Client: The target is a pentapeptide repeat-containing protein from Planktomarina.

Target sequence: MTEPEEKNPWLRLARLSEDHEENKQLWNGYQKYLLRPNEEDYQRQMENPKFEEIEELSDTTIHAIQTKIQDRPTELDPFDEINMAADIQEIKMPLNLEGFYFAFPVWLTGLRFTASLNLNYAQFSHGALFTGCVFEKRLLARESNFGGDANFVDCKFNEGSS

Starting minibinder: MTLEEVEALIARLKERYDELHKEAKAQGRITDASFRKALEVVRKIEAAKAERRRLKRELGIPLTEDDN

Modelled complex:
Amino acid sequence: MTEPEEKNPWLRLARLSEDHEENKQLWNGYQKYLLRPNEEDYQRQMENPKFEEIEELSDTTIHAIQTKIQDRPTELDPFDEINMAADIQEIKMPLNLEGFYFAFPVWLTGLRFTASLNLNYAQFSHGALFTGCVFEKRLLARESNFGGDANFVDCKFNEGSS
Amino acid sequence: MTLEEVEALIARLKERYDELHKEAKAQGRITDASFRKALEVVRKIEAAKAERRRLKRELGIPLTEDDN
Repeated sequence: MTEPEEKNPWLRLARLSEDHEENKQLWNGYQKYLLRPNEEDYQRQMENPKFEEIEELSDTTIHAIQTKIQDRPTELDPFDEINMAADIQEIKMPLNLEGFYFAFPVWLTGLRFTASLNLNYAQFSHGALFTGCVFEKRLLARESNFGGDANFVDCKFNEGSS
Repeated sequence: MTLEEVEALIARLKERYDELHKEAKAQGRITDASFRKALEVVRKIEAAKAERRRLKRELGIPLTEDDN
């Protein structure tokens, strides 16, 4: 019954397999690939060891990712899809984003997470806005780096989240 | 500022945030400029909420969920 979020390219990439380490490596490598045309920002982010150590993806792997996340005819940046997907009001699946690197701004407003969200050790190079989000289960964010620009204004935490 | 003025400020800032978010959705893109504007508004909301908490404590008014 979780139709809109299953169509979201960002969520597809984050959950591409059942192996978290594989998902993390693919996510982080794809972030590095997407940032590459922005040479100034790329070089600035290379100063962060967590970005520098990201293993670059082969062309074959990149094409496989693009095929899987572009199940619809859209060329939008995955993060723009999340923010611009007017149909997503809830995210009902557990999301394990531990150690994920976000090379672009993350702007999520008013989403309801009905399952757990793990952001432990995640890196948000351009910061993140979670304004008005509802976290019905646990939100884990131990040792996440938001670059000083994280914001949880008007969030609601319904279980042992902090 | 008075408590009444702080409440009005918070309401106005939240309206501004909603406008910025709607503009970004209409464009179908998150630009650095639009994100930075939204972040600044949210920082102002945080500061105004902190002042509201301070004023309520001074006046002996109990805090509510929205005060956090």

Consultant: All structures and outcomes here are computed predictions, not laboratory measurements.

Client: The first candidate changes the binder's F to M at position 35 and I to K at position 45. F35 rests on target P105, W107 and G127 to L129; I45 grazes target V153. Would this disrupt binding?

Consultant: Yes, predicted binding weakens. M35 keeps most of those neighbours and K45 pairs with target D154, but binder K14 and R36 lose their salt bridges. Either mutation could be responsible.

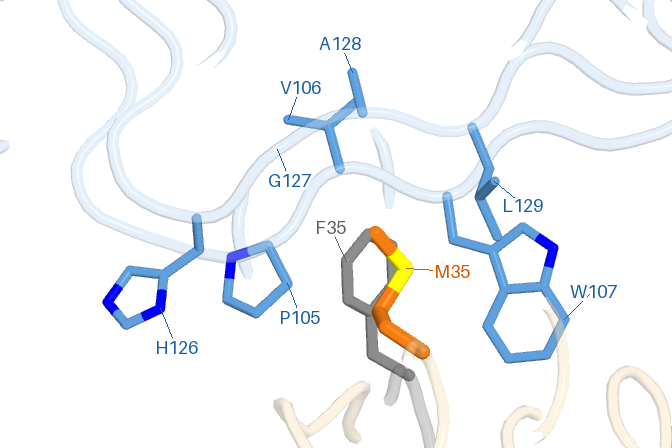
F to M at position 35 near target P105, W107 and L129, with the old side chain gray, the new orange and target residues blue. Throughout, dashed lines are the polar contacts of just the one model drawn; only those that persist from model to model count as bonds in the text.

Client: Take I to W at position 30, F to L at 35, A to G at 38 and K to L at 49. I30, F35 and A38 all touch target W107, while K49 pairs with target D154. Which way does affinity shift?

Consultant: Sharply downward, in the prediction. No reliable binding arrangement emerges, perhaps because so much packing around target W107 changes at once.

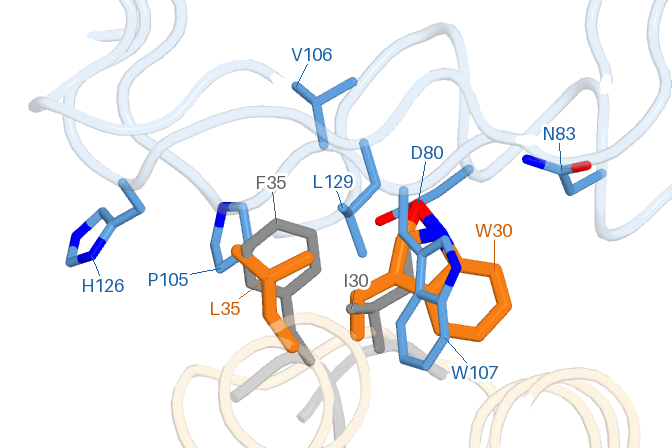
F to L at position 35 and I to W at 30, near target N83, P105 and W107.

Client: Consider Y to I at position 17, D to Q at 32, R to L at 36 and V to T at 42. Y17 hydrogen-bonds to target W107 and T109, D32 skims target H126, R36 pairs with target D149, and V42 touches target L129, N151 and V153. How does complex formation fare?

Consultant: It is predicted to be disfavoured. Q32 hydrogen-bonds to target H126, but I17 and T42 touch less and L36 has no lasting partner. Those losses may outweigh the gain.

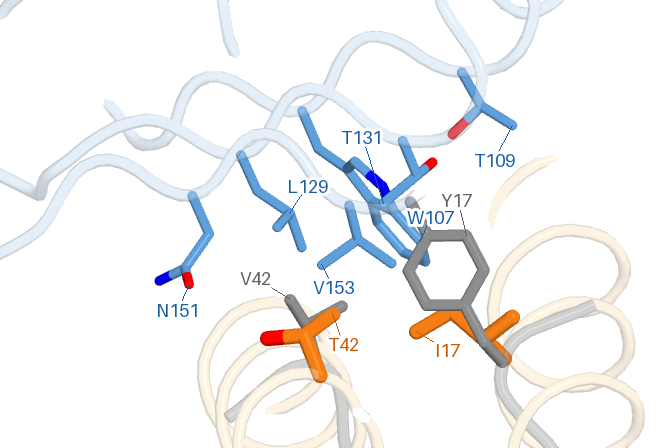
V to T at position 42 and Y to I at 17, near target W107, L129 and V153.

Client: How does Y to L at position 17 with D to I at 32 compare with the working design? These are the same residues beside target W107, T109 and H126.

Consultant: It is predicted to do better and becomes the working design. L17 lies against target W107 and V153, I32 meets target H126, and binder H21 gains a hydrogen bond to target T109. Nonpolar packing may suit these spots, even though salt bridges to target D149 disappear.

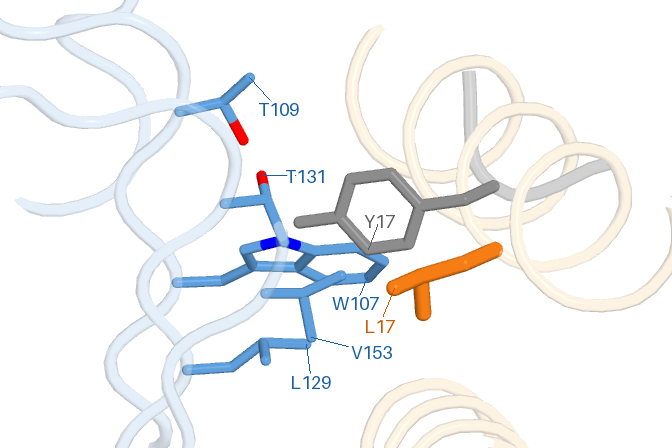
Y to L at position 17, near target W107, T109 and V153.

Client: How does A to I at position 38, which sits against target W107, change affinity?

Consultant: It greatly lowers predicted affinity, leaving no dependable complex. The branched side chain probably lacks room beside the tryptophan ring.

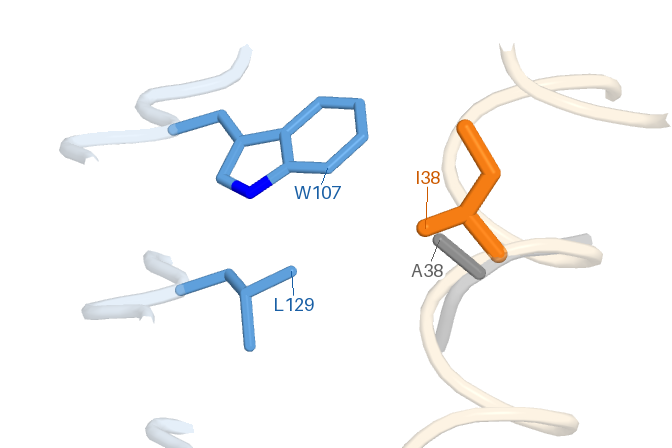
A to I at position 38, near target W107 and L129.

Client: Would F to Y at position 35 disrupt binding? F35 nestles between target P105 to W107 and G127 to L129.

Consultant: Yes, weaker binding is expected. Y35 hydrogen-bonds to the backbone of target A128 but loses target V106 and G127. Accommodating the hydroxyl may cost more than its bond returns.

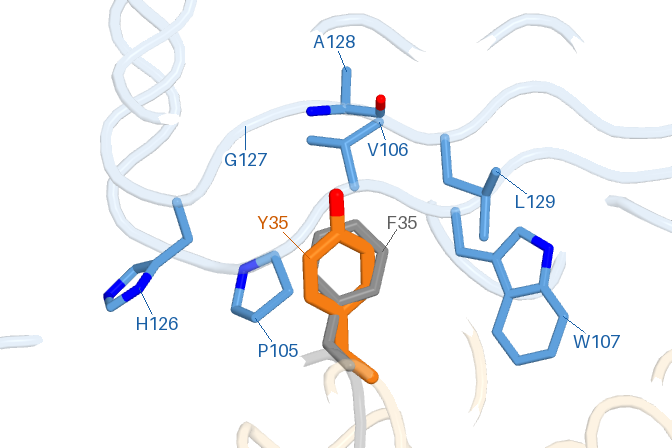
F to Y at position 35, near target P105, W107 and A128.

Client: Which way does affinity move with L to Y at position 17 and I to S at 32? L17 touches target W107 and V153, and I32 touches target H126.

Consultant: Downward, by prediction. Y17 hydrogen-bonds to target W107, T109 and T131, but binder H21 loses its own bond and S32 hardly reaches target H126. Added hydrogen bonds apparently need not make up for lost packing.

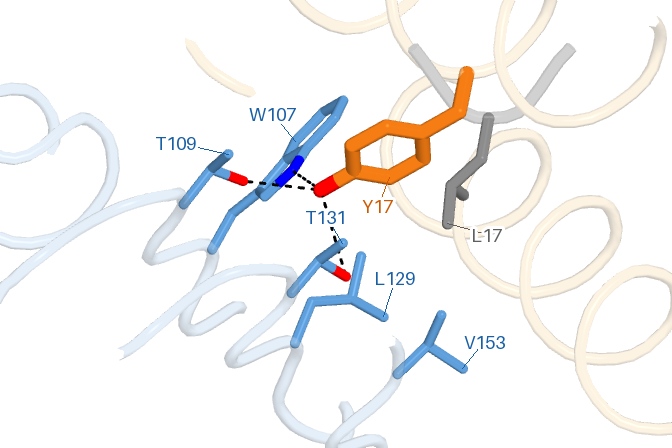
L to Y at position 17, near target W107, T109 and T131.

Client: Try K to R at position 14, A to K at 24, K to S at 25 and A to P at 38. K14 pairs with target D154, A24 and K25 lie by target M84, and A38 meets target W107. What happens to complex formation?

Consultant: It is predicted to suffer. R14, S25 and P38 keep those partners, and K24 reaches target D80 and W107, so these contacts don't explain it. Proline may strain the binder's second helix.

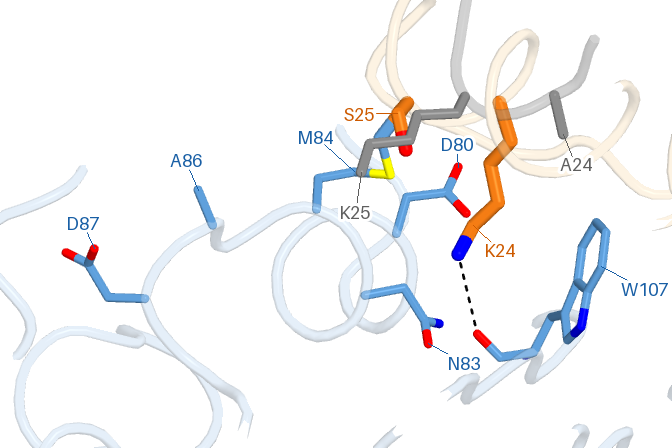
A to K at position 24 and K to S at 25, near target D80, M84 and W107.

Client: Evaluate V to A at position 42, where valine contacts target L129, N151 and V153.

Consultant: It is expected to outperform the working design and is carried forward. A42 touches only target N151, but binder I45 now meets target V153, and binder R43 and K49 pair with target D149 and D154. A smaller side chain probably lets the helix settle closer to the target's strands.

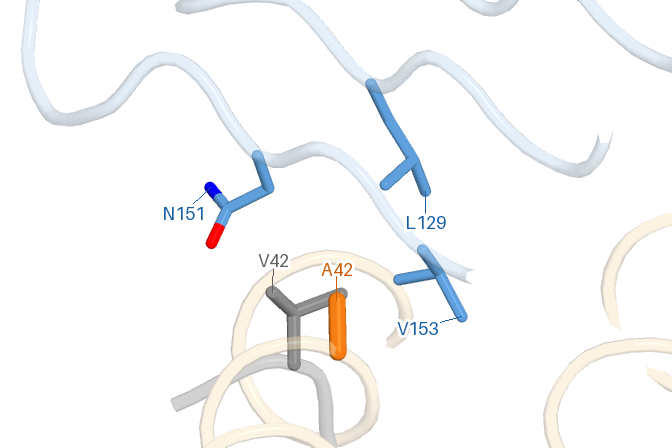
V to A at position 42, near target L129, N151 and V153.

Client: How do L to F at position 20 and A to L at 42 change affinity? L20 leans on target W107, A42 on target N151.

Consultant: Computed affinity falls steeply, with no trustworthy placement. Crowding at 42 is plausible, though F20 may contribute.

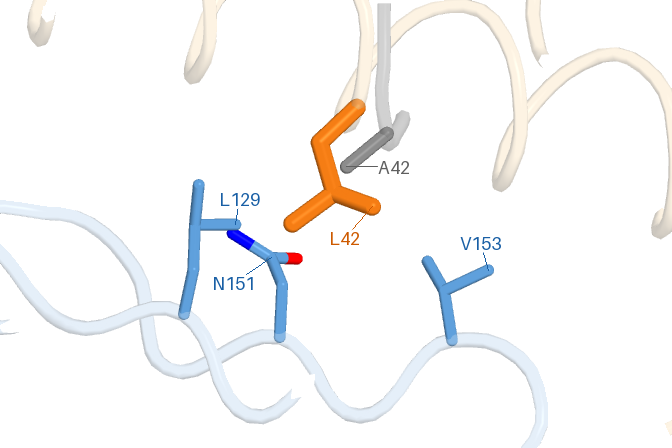
A to L at position 42, near target L129, N151 and V153.

Client: Now take R to H at position 29, I to N at 30, A to P at 38 and R to E at 43. R29 brushes target E75 and L76, I30 and A38 touch target W107, and R43 pairs with target D149. Is binding disrupted?

Consultant: Yes, severely in the prediction, and the binder's position is uncertain. E43 would face the like charge of target D149, while N30 and P38 might unsettle the packing.

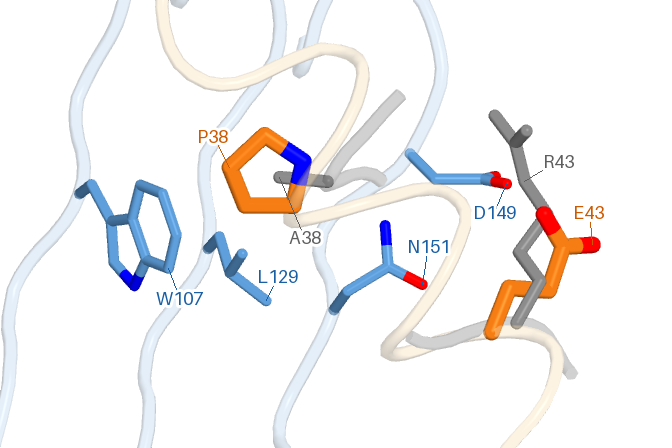
R to E at position 43 and A to P at 38, overlaid on the earlier pose near target W107 and D149.

Client: Where does affinity go with only A to K at position 42, beside target N151?

Consultant: Far downward, as modelled, with no convincing complex. Lysine is probably too long for this spot, and burying its charge would be costly.

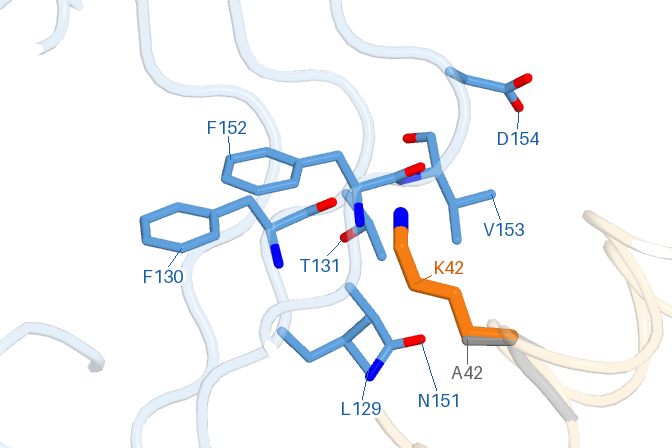
A to K at position 42, overlaid on the earlier pose near target L129, N151 and V153.

Client: What about A to I at position 38, A to Q at 42, R to N at 43 and D to K at 66? The old residues adjoin target W107, N151, D149 and D154, respectively. Is complex formation favoured?

Consultant: It is predicted to be strongly disfavoured, without a settled arrangement. Removing the like charge near target D154 apparently cannot offset the rest, including I38, which is damaging alone.

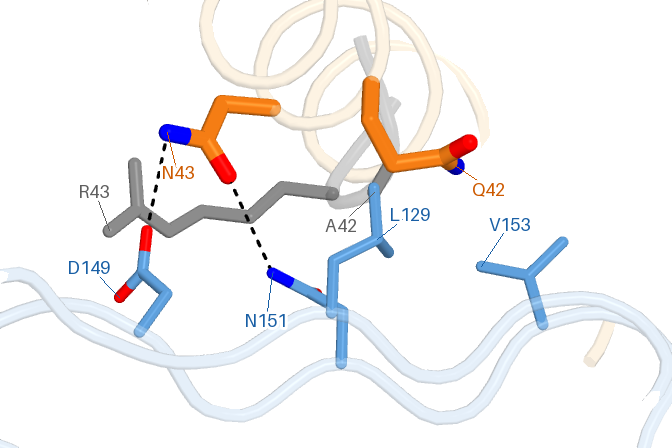
A to Q at position 42 and R to N at 43, near target D149 and N151.

Client: Evaluate L to F at positions 17 and 20, H to S at 21 and L to M at 39. L17, L20 and H21 surround target W107, H21 also bonds to target T109, and L39 grazes target A128 and N151.

Consultant: It is expected to fall far short of the working design. F17 and M39 spread their contacts and F20 keeps target W107, but S21 loses target T109. That loss or aromatic crowding may be responsible.

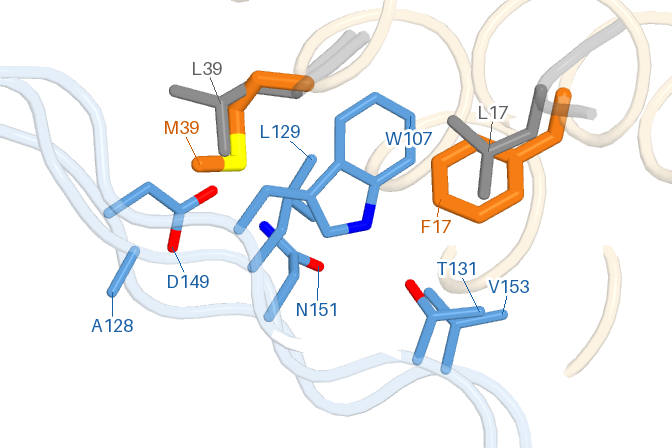
L to M at position 39 and L to F at 17, near target W107, L129 and N151.

Client: How does affinity respond to I to D at position 32, E to A at 40, A to V at 42 and R to K at 43? E40 has no stable partner; the others meet target H126, N151 and D149, respectively.

Consultant: Predicted affinity drops greatly. D32 hydrogen-bonds to target H126, A40 stays free and K43 keeps the salt bridge. V42 touches more, yet binder L17 and F35 lose some packing, suggesting that valine props the surfaces apart.

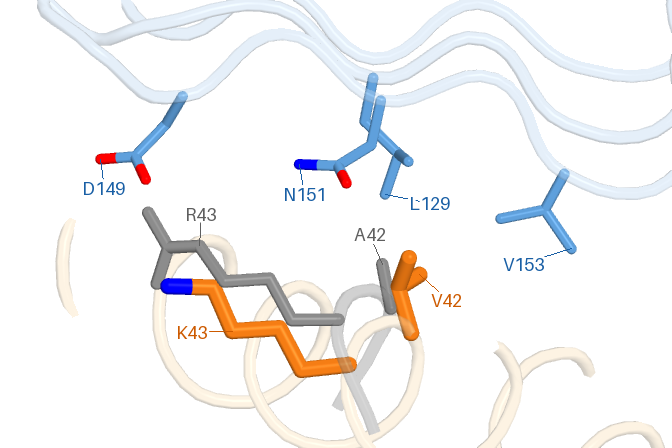
A to V at position 42 and R to K at 43, near target L129, D149 and V153.

Client: Would H to F at position 21, L to Q at 39, R to K at 43 and E to N at 46 disrupt binding? H21 contacts target W107 and T109, and R43 target D149. L39 only skims target A128 and N151, and E46 target F152 and V153.

Consultant: No, predicted binding improves, and this becomes the working design. F21 lies against target N83, W107 and T109, and K43 keeps the salt bridge. Q39 hydrogen-bonds to target N151 and the backbone of A128 and D149, and N46 to the backbone of target F152. Amides may satisfy exposed polar groups on these strands, though no single mutation can take the credit.

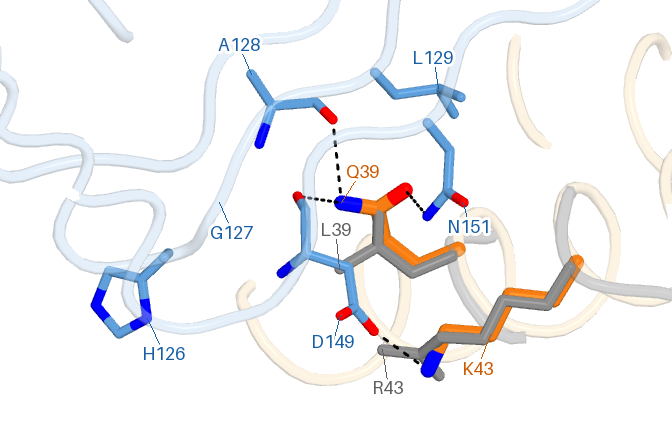
L to Q at position 39 and R to K at 43, near target A128, D149 and N151.

Client: Consider F to L at position 21, K to R at 25, G to S at 28 and F to S at 35. Both phenylalanines flank target W107, K25 touches target M84, and G28 brushes target L76. Which way does affinity shift?

Consultant: Downward, the prediction says. L21 keeps only target W107, S35 only target P105, and R25 and S28 make scant contact. Losing the rings' broad packing is the likely cause.

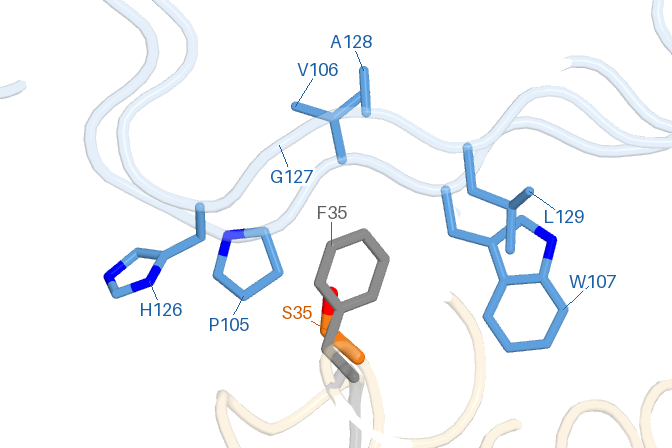
F to S at position 35, near target P105, W107 and L129.

Client: How do K to S at position 14 and K to L at 43 affect complex formation? These lysines pair with target D154 and D149.

Consultant: It is predicted to be disfavoured. S14 finds no lasting partner and L43 rests on target N151, so the lost charge pairing probably matters.

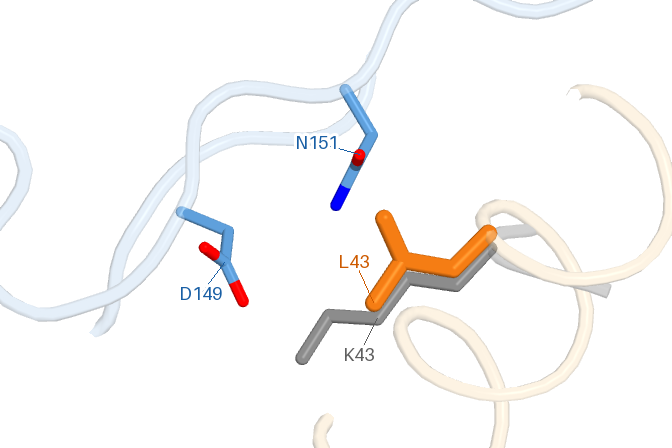
K to L at position 43, near target D149 and N151.

Client: Which design comes out best overall?

Consultant: The one carrying L17, F21, I32, Q39, A42, K43 and N46, predicted to bind far better than the start.

Its sequence: MTLEEVEALIARLKERLDELFKEAKAQGRITIASFRKAQEVAKKINAAKAERRRLKRELGIPLTEDDN

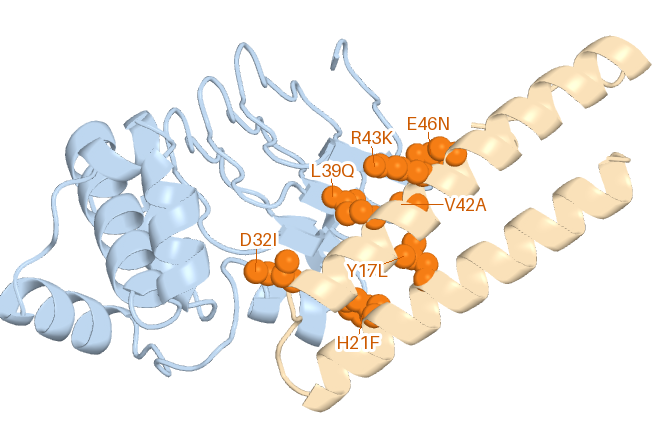
The final complex, with the target pale blue, the binder pale orange and mutated side chains as orange spheres.

Client: What does this target want from a binder?

Consultant: The predictions favour a nonpolar cradle around target W107, built from binder L17, L20, F21, I30, F35 and A38, with I32 against target H126. They prefer alanine at 38 and 42, where the helix seems to pass close to the target. The best design adds amides at 39 and 46 for the target's backbone, and positive charges at 14, 43 and 49 for target D154 and D149.

They argue against bulk at 38 or 42, replacing F35 even with tyrosine, and stripping away those positive charges. Extra contacts appear to help only when the surrounding fit survives.